# A helical minibinder against a Bacillota nucleotidyltransferase

A tyrosine stands at the heart of this site, surrounded by a helical surface that mixes small nonpolar patches with charged side chains. The target is a nucleotidyltransferase from Bacillota, possibly a single domain of it, and the binder is a 68-residue minibinder. All structures here are computed models, and all binding outcomes are predictions drawn from them.

Target sequence: METKREELTIHIEVLKRALATLEEVLPMPYTEIVRDATIQRFEYTFELAWKLFRKVAKIEGIDVASPRQALRTMYELKIIEDIDVWFEFLEDRNRTSHTYNRITAEQVFESAQRMPSILQQSLQKIEQKYTS

Starting binder: SLEELRERARLTLEALDKMLQLQAAYAATGGESEEKRQAFEKFKKGFFAFLDGEASPEVLREFLEAAQ

Backbone model:
């Protein structure tokens, strides 16, 4: 119990640092370099987020095997409110494994700009319920 | 173990820092340096492999060293 709570706190700290790196580029004027940096920061921030969700599910006694299952579980736990937007983030994260498509990059860039505020809401709920 | 978790967290934060350094180095060339672009992409692949559990902490340390 104590180790799982400390484990969760460590993961939250790492995720907050990743999220901050994404938030730093949001106000920067658009260039293709800034866009690509934004997408990369979205990639690792999303990766850390769903792994945190997996740890939360584990605390609730639920083993999830995929990001999609993690998101469904967080919706059932009311940690996330809009599961459709999170499925869009997952789809966009899956698209970032390809660098050939400018249209795909711009679609992911839009999700990267939306995710920070939505993720902050979920982080606050996790902290309130599991760490404070 | 908690010690292992703290070490993985430290490595993850160090890797994020390196990602920012490599992005800044590439941006400083105005996107003109293929060498710096490739250095960034190589490091990113190693970092994501580590996050996915496909690369060990030792492998990530090698990527951090090579990116100096």
């Amino acid at each position: 119990m104590e180790t799982k709570r400390e484990e969760l706190t460590i993961h939250i700290e790492v995720l907050k640092r990743a999220l901050a790196t994404l938030e730093e580029v949001l106000p920067m004027p658009y260039t293709e370099i800034v866009r690509d940096a934004t997408i990369q920061r979205f990639e690792y921030t999303f990766e850390l987020a769903w792994k945190l969700f997996r740890k939360v599910a584990k605390i609730e006694g639920i083993d999830v095997a995929s990001p999609r299952q993690a998101l469904r579980t967080m919706y059932e736990l009311k940690i996330i409110e809009d599961i459709d937007v999170w499925f869009e983030f997952l789809e966009d994260r899956n698209r970032t494994s390809h660098t050939y498509n400018r249209i795909t990059a711009e679609q992911v860039f839009e999700s990267a700009q939306r995710m920070p505020s939505i993720l902050q809401q979920s982080l606050q709920k996790i902290e309130q319920k599991y760490t404070s | 173990s908690l010690e292992e978790l703290r070490e993985r967290a430290r490595l993850t934060l160090e890797a994020l820092d390196k990602m920012l350094q490599l992005q800044a180095a590439y941006a400083a060339t105005g996107g003109e340096s293929e060498e710096k672009r490739q250095a960034f992409e190589k490091f990113k692949k190693g970092f994501f492999a580590f996050l996915d559990g496909e690369a060990s902490p030792e492998v990530l340390r090698e990527f951090l060293e090579a990116a100096q």

That tyrosine is target Y44, which both contacting helices of the binder reach. Each variant is built from and compared with the parent, the best design so far. Mutations are always in the binder and carry forward only where stated.

## The Y44 surface and its surroundings

The first variant combines R6->Y and L13->I on helix 1, where R6 lies against target I10 and L13 against target V14 and R17. Against the parent, it loses heavily on predicted affinity. The model cannot place it reliably, so neither mutation can be singled out.

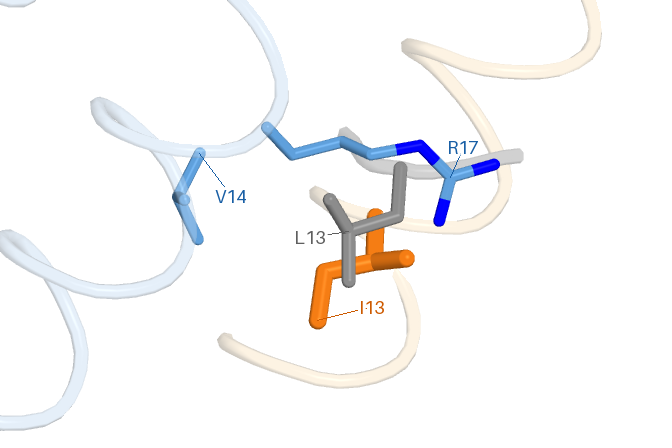
L13->I beside target V14 and R17, with the old side chain gray, the new one orange and target residues blue. Here and below, any dashes link polar atoms that lie close in one sampled model; the discussion ignores those that don't recur across predictions.

L16->A comes with F48->M. On helix 1, L16 touches target A18 and Y44, while F48 on helix 2 covers target E43 and Y44. The pair produces much looser predicted binding. No dependable arrangement emerges, though trimming both side chains plausibly leaves the target tyrosine poorly covered.

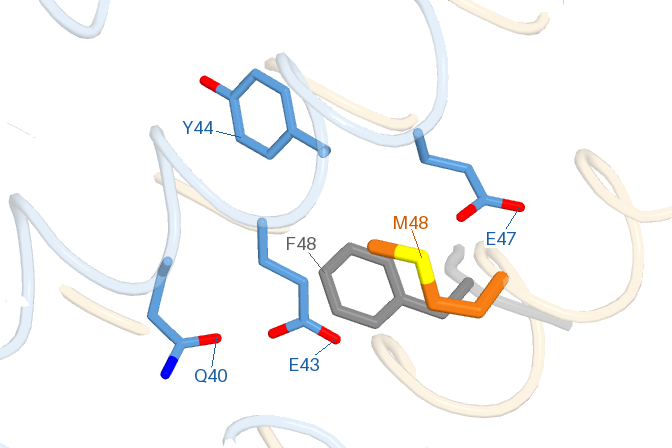
F48->M near target Q40, E43, Y44 and E47.

L2->K and F47->D replace a leucine resting on target E6 and a phenylalanine resting on target Y44. Were the binder to take on both, the expected result would be a loss of binding. The lysine only grazes E6, the aspartate finds no lasting partner, and binder L51 loses its hold on target E47 and K51. New salt bridges from binder R6 to target E13 and binder E54 to target K55 apparently cannot replace the nonpolar contact.

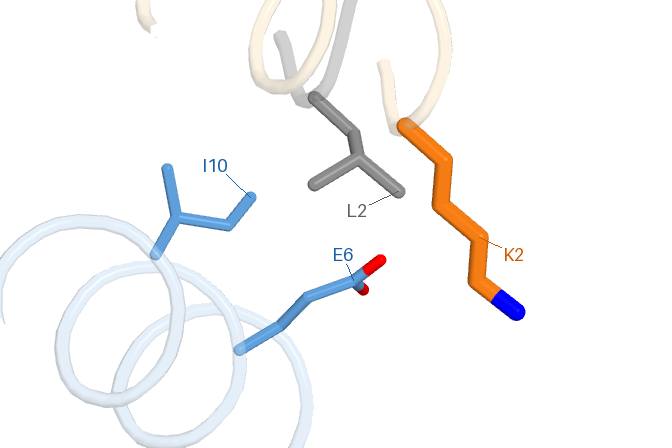
L2->K near target E6 and I10.

L16->Y puts a ring where leucine meets target A18 and Y44. This variant loses to the parent on predicted affinity. The tyrosine keeps both contacts, reaches target R17 and hydrogen-bonds to target T21, but the binder shifts. Its L2 and R6 leave target E6 and I10, and its Q23 loses a hydrogen bond to target Q40. The ring is probably too bulky for the original fit.

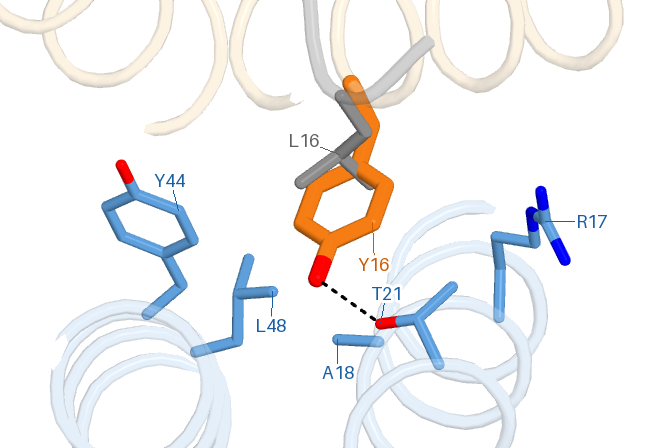
L16->Y among target R17, A18, T21, Y44 and L48.

## Helix 2 and the target face from Q40 to K51

K44->V is paired with L51->A. Binder K44 forms a salt bridge with target E43, and binder L51 leans on target E47 while making a backbone hydrogen bond with target K51. Together the mutations produce looser modelled binding. The valine touches target Q40 instead, and the alanine keeps only the backbone bond. Either the missing charge pair or the missing leucine contact could be responsible.

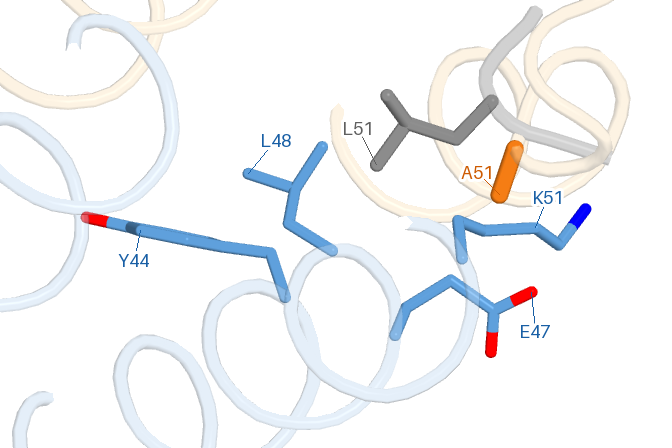
L51->A near target Y44, E47, L48 and K51.

F47->I and L51->D alter the ring on target Y44 and the leucine at target E47 and K51. Adopting both would bring a large predicted loss of binding. The isoleucine makes no consistent contact, while the new aspartate and binder D52 form salt bridges with target R54. Although D52 is no longer close to the like charge of target E47, those gains seem a poor exchange for the original contacts.

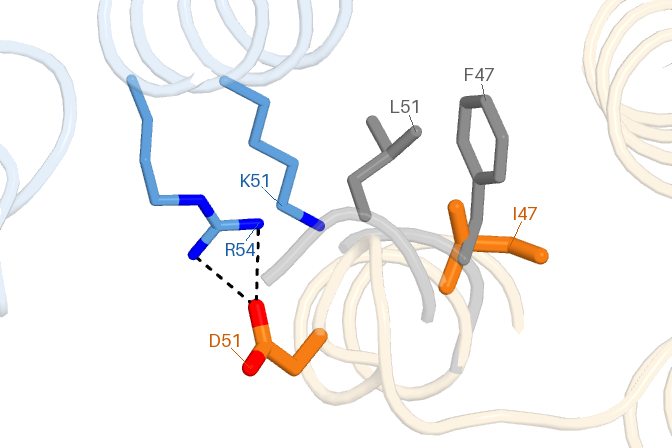
L51->D and F47->I with target K51 and R54, the old binder overlaid on the new pose.

F40->Y changes the ring against target Q40, and L51->K changes the leucine beside target E47 and K51. Against the parent, this variant loses on computed affinity. The tyrosine hydrogen-bonds to Q40, but binder Q23 stops doing so, suggesting a mere exchange of partners. The new lysine hardly reaches the target, and binder F47 comes off target Y44.

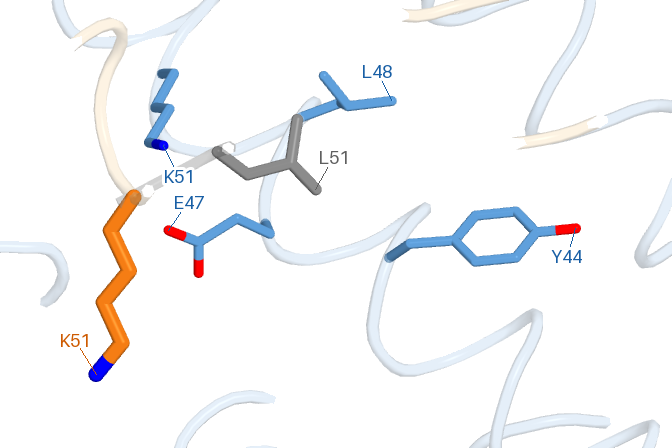
L51->K near target Y44, E47, L48 and K51.

F48->V alone shrinks the side chain covering target E43 and Y44. Compared with the parent, it produces looser predicted binding. Valine has no persistent contact and binder Q23 loses its bond to target Q40, although binder L51 now meets target L48. Position 48 seems to need more reach than valine offers.

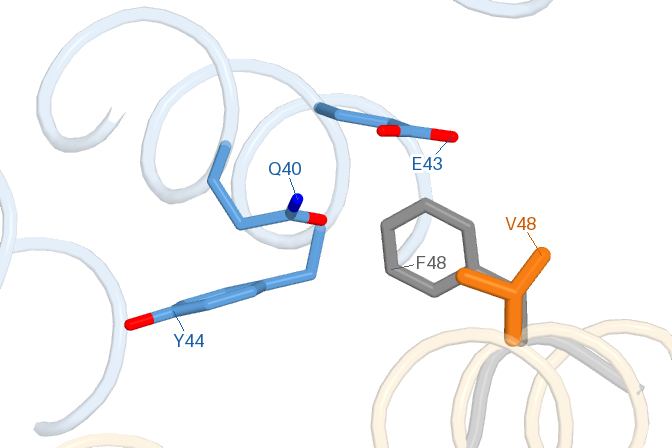
F48->V near target Q40, E43 and Y44.

L51->W enlarges the residue at target E47 and K51. Were the binder to take it on, a loss of binding would be expected. Tryptophan contacts target H11, L48 and K51, but the backbone hydrogen bond disappears, binder F47 leaves target Y44, and binder Q23 loses its bond to target R41. The large ring probably gains its contacts at the expense of the wider fit.

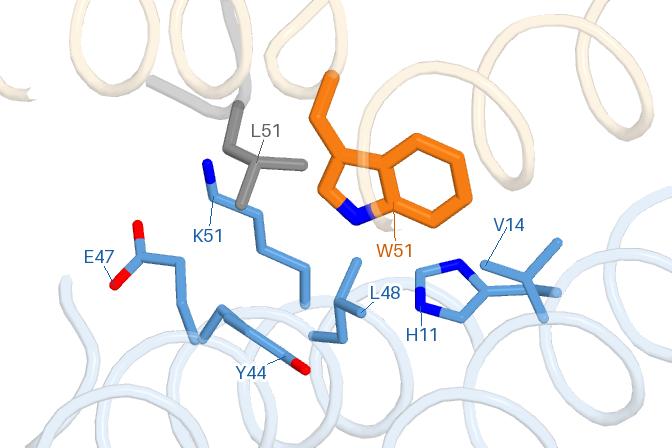
L51->W among target H11, V14, Y44, E47, L48 and K51.

## Along helix 1

L13->F, at the contact with target V14 and R17, accompanies F48->L, over target E43 and Y44. This variant falls far behind the parent on predicted affinity. Its placement is too uncertain for contacts to explain the loss or divide it between the mutations.

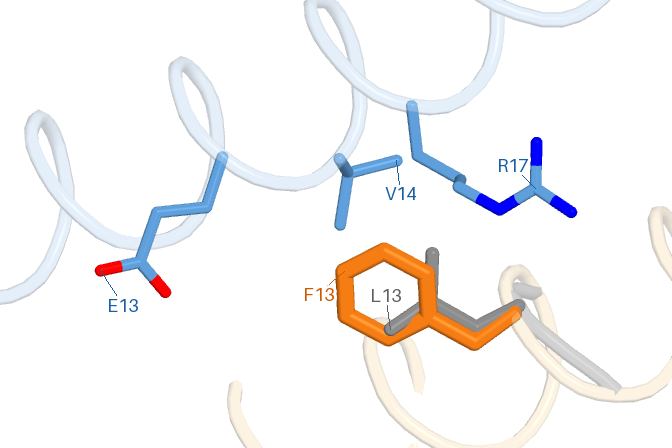
L13->F near target E13, V14 and R17.

A27->G removes a methyl group that only brushes target I33. It produces about equivalent modelled binding, and the parent stays. Glycine remains just as marginally in touch, suggesting that the methyl contributes little.

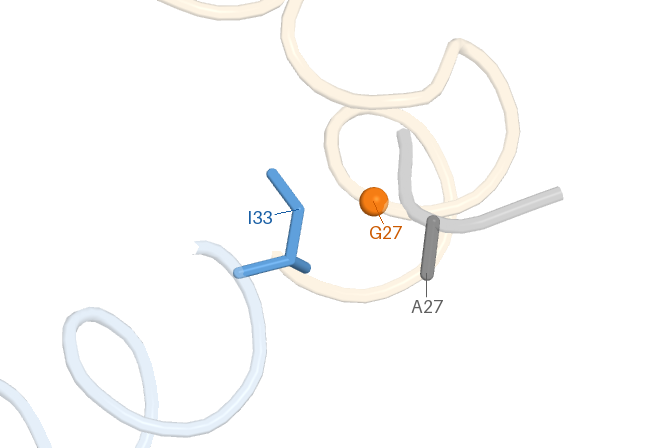
A27->G beside target I33.

L2->E replaces the leucine lying on target E6. The expected result would be a loss of binding. Glutamate finds no stable contact and the binder moves, separating its L5, R6 and F47 from target E7, I10 and Y44, respectively. Repulsion from the acidic patch may contribute, but lysine also made little contact here, so losing leucine's nonpolar surface could matter as well.

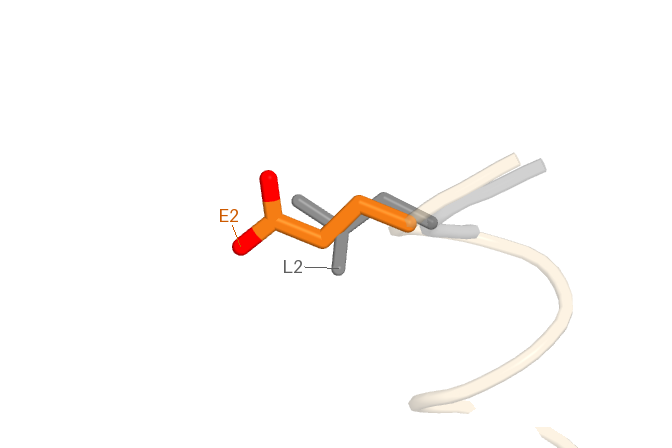
L2->E with the old binder overlaid on the new pose and no target residue close enough to draw.

L5->Q changes the neighboring leucine that rests on target E7. Against the parent, this variant wins by a wide margin on predicted affinity and becomes the new parent. Glutamine keeps the E7 contact, and binder L2 now reaches E7 too. A neutral amide may suit this charged edge better than leucine, though the modest change in contacts does not explain so large a gain.

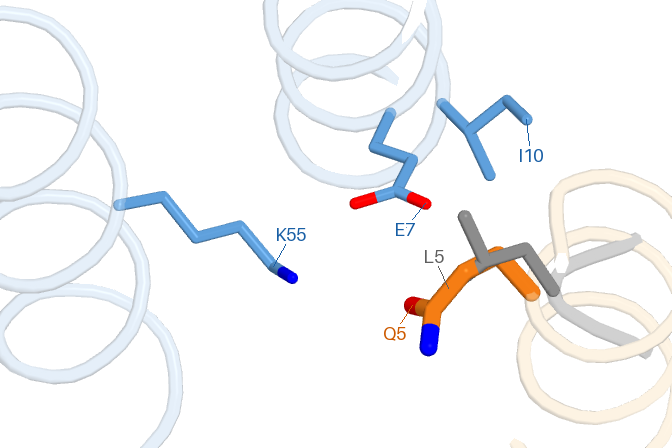
L5->Q near target E7, I10 and K55.

## Around target Q40 and Y44

L16->M and Q23->H come together. Binder L16 touches target A18 and Y44, while Q23 lies on target A37 and hydrogen-bonds to target Q40 and R41. The pair produces tighter predicted binding, and both carry forward. Methionine keeps the leucine's contacts, perhaps because it is more adaptable than the tyrosine tried earlier. Histidine gives up the R41 bond but keeps A37 and both rests on and bonds to Q40. Binder L20 gains contact with target R41 and Y44. Closer packing is a plausible cause, but neither mutation is isolated.

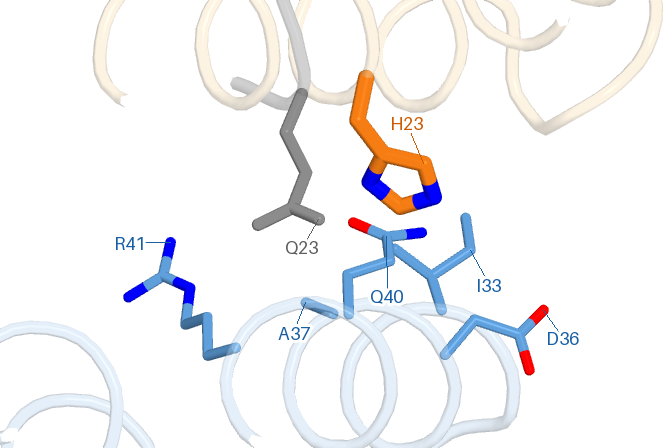
Q23->H among target I33, D36, A37, Q40 and R41.

F48->Y adds a hydroxyl to a ring that now touches target E43, Y44 and R93. Adopting it would leave predicted binding essentially unchanged, so it is not kept. Tyrosine hydrogen-bonds to the backbone of target Y44 and touches target E47, and binder D52 gains a salt bridge with target K51. However, binder L20 leaves target T21 and binder F47 leaves target Y44, so gains and losses appear to cancel.

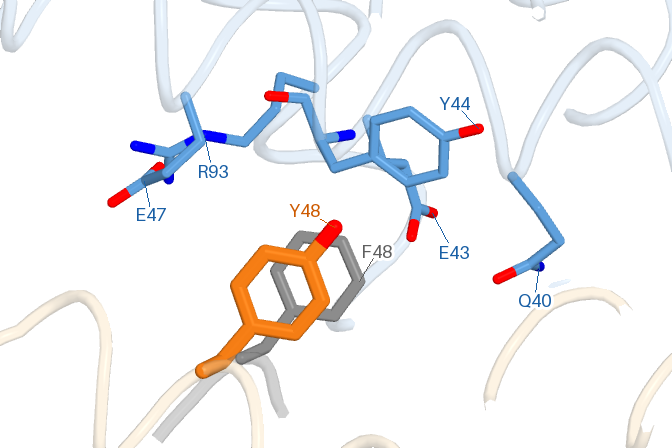
F48->Y among target Q40, E43, Y44, E47 and R93.

Q21->E, at a position with no regular target contact, is combined with F48->Y at the ring over target E43, Y44 and R93. Against the parent, this variant roughly ties on predicted affinity, and neither mutation is kept. The glutamate also stays clear of the target, while the tyrosine makes much the same trade as before. The added charge seems to matter little.

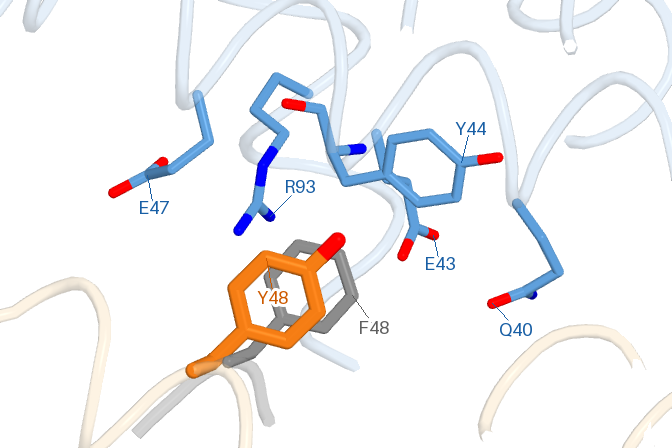
F48->Y, in the variant with Q21->E, among target Q40, E43, Y44, E47 and R93.

## What the target wants

The best design carries L5->Q, L16->M and Q23->H. It is predicted to bind far better than the start, and its interface is modelled with confidence.

Final binder: SLEEQRERARLTLEAMDKMLQLHAAYAATGGESEEKRQAFEKFKKGFFAFLDGEASPEVLREFLEAAQ

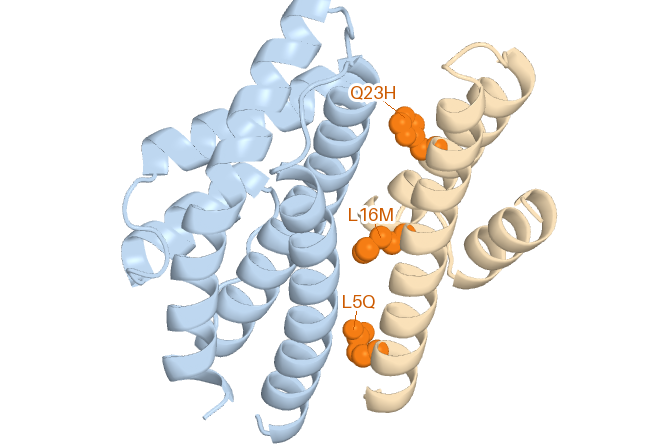
The final complex, with the target pale blue, the binder pale orange and side chains that differ from the start as orange spheres.

The predictions favor a nonpolar cover over target Y44, supplied by binder M16, M19, L20, F47, F48 and L51. Position 48 suits an aromatic ring, either phenylalanine or tyrosine. Position 16 accepts leucine or methionine, and leucine at 51 fares better than any variant replacing it.

At the acidic edge around target E6 and E7, the models favor leucine at binder position 2 and glutamine at 5, the clearest single gain. Near target Q40, they support histidine at binder position 23, tested only alongside M16. Binder R6, L13, K44 and F47 are reasonable to retain, though each was changed only in pairs. Positions 21 and 27 tolerate the mutations tried.

The predictions argue against glutamate at binder position 2, tyrosine at 16, valine at 48 and tryptophan at 51. New hydrogen bonds and salt bridges bring no predicted benefit in the variants where binder F47 or its replacement loses touch with target Y44.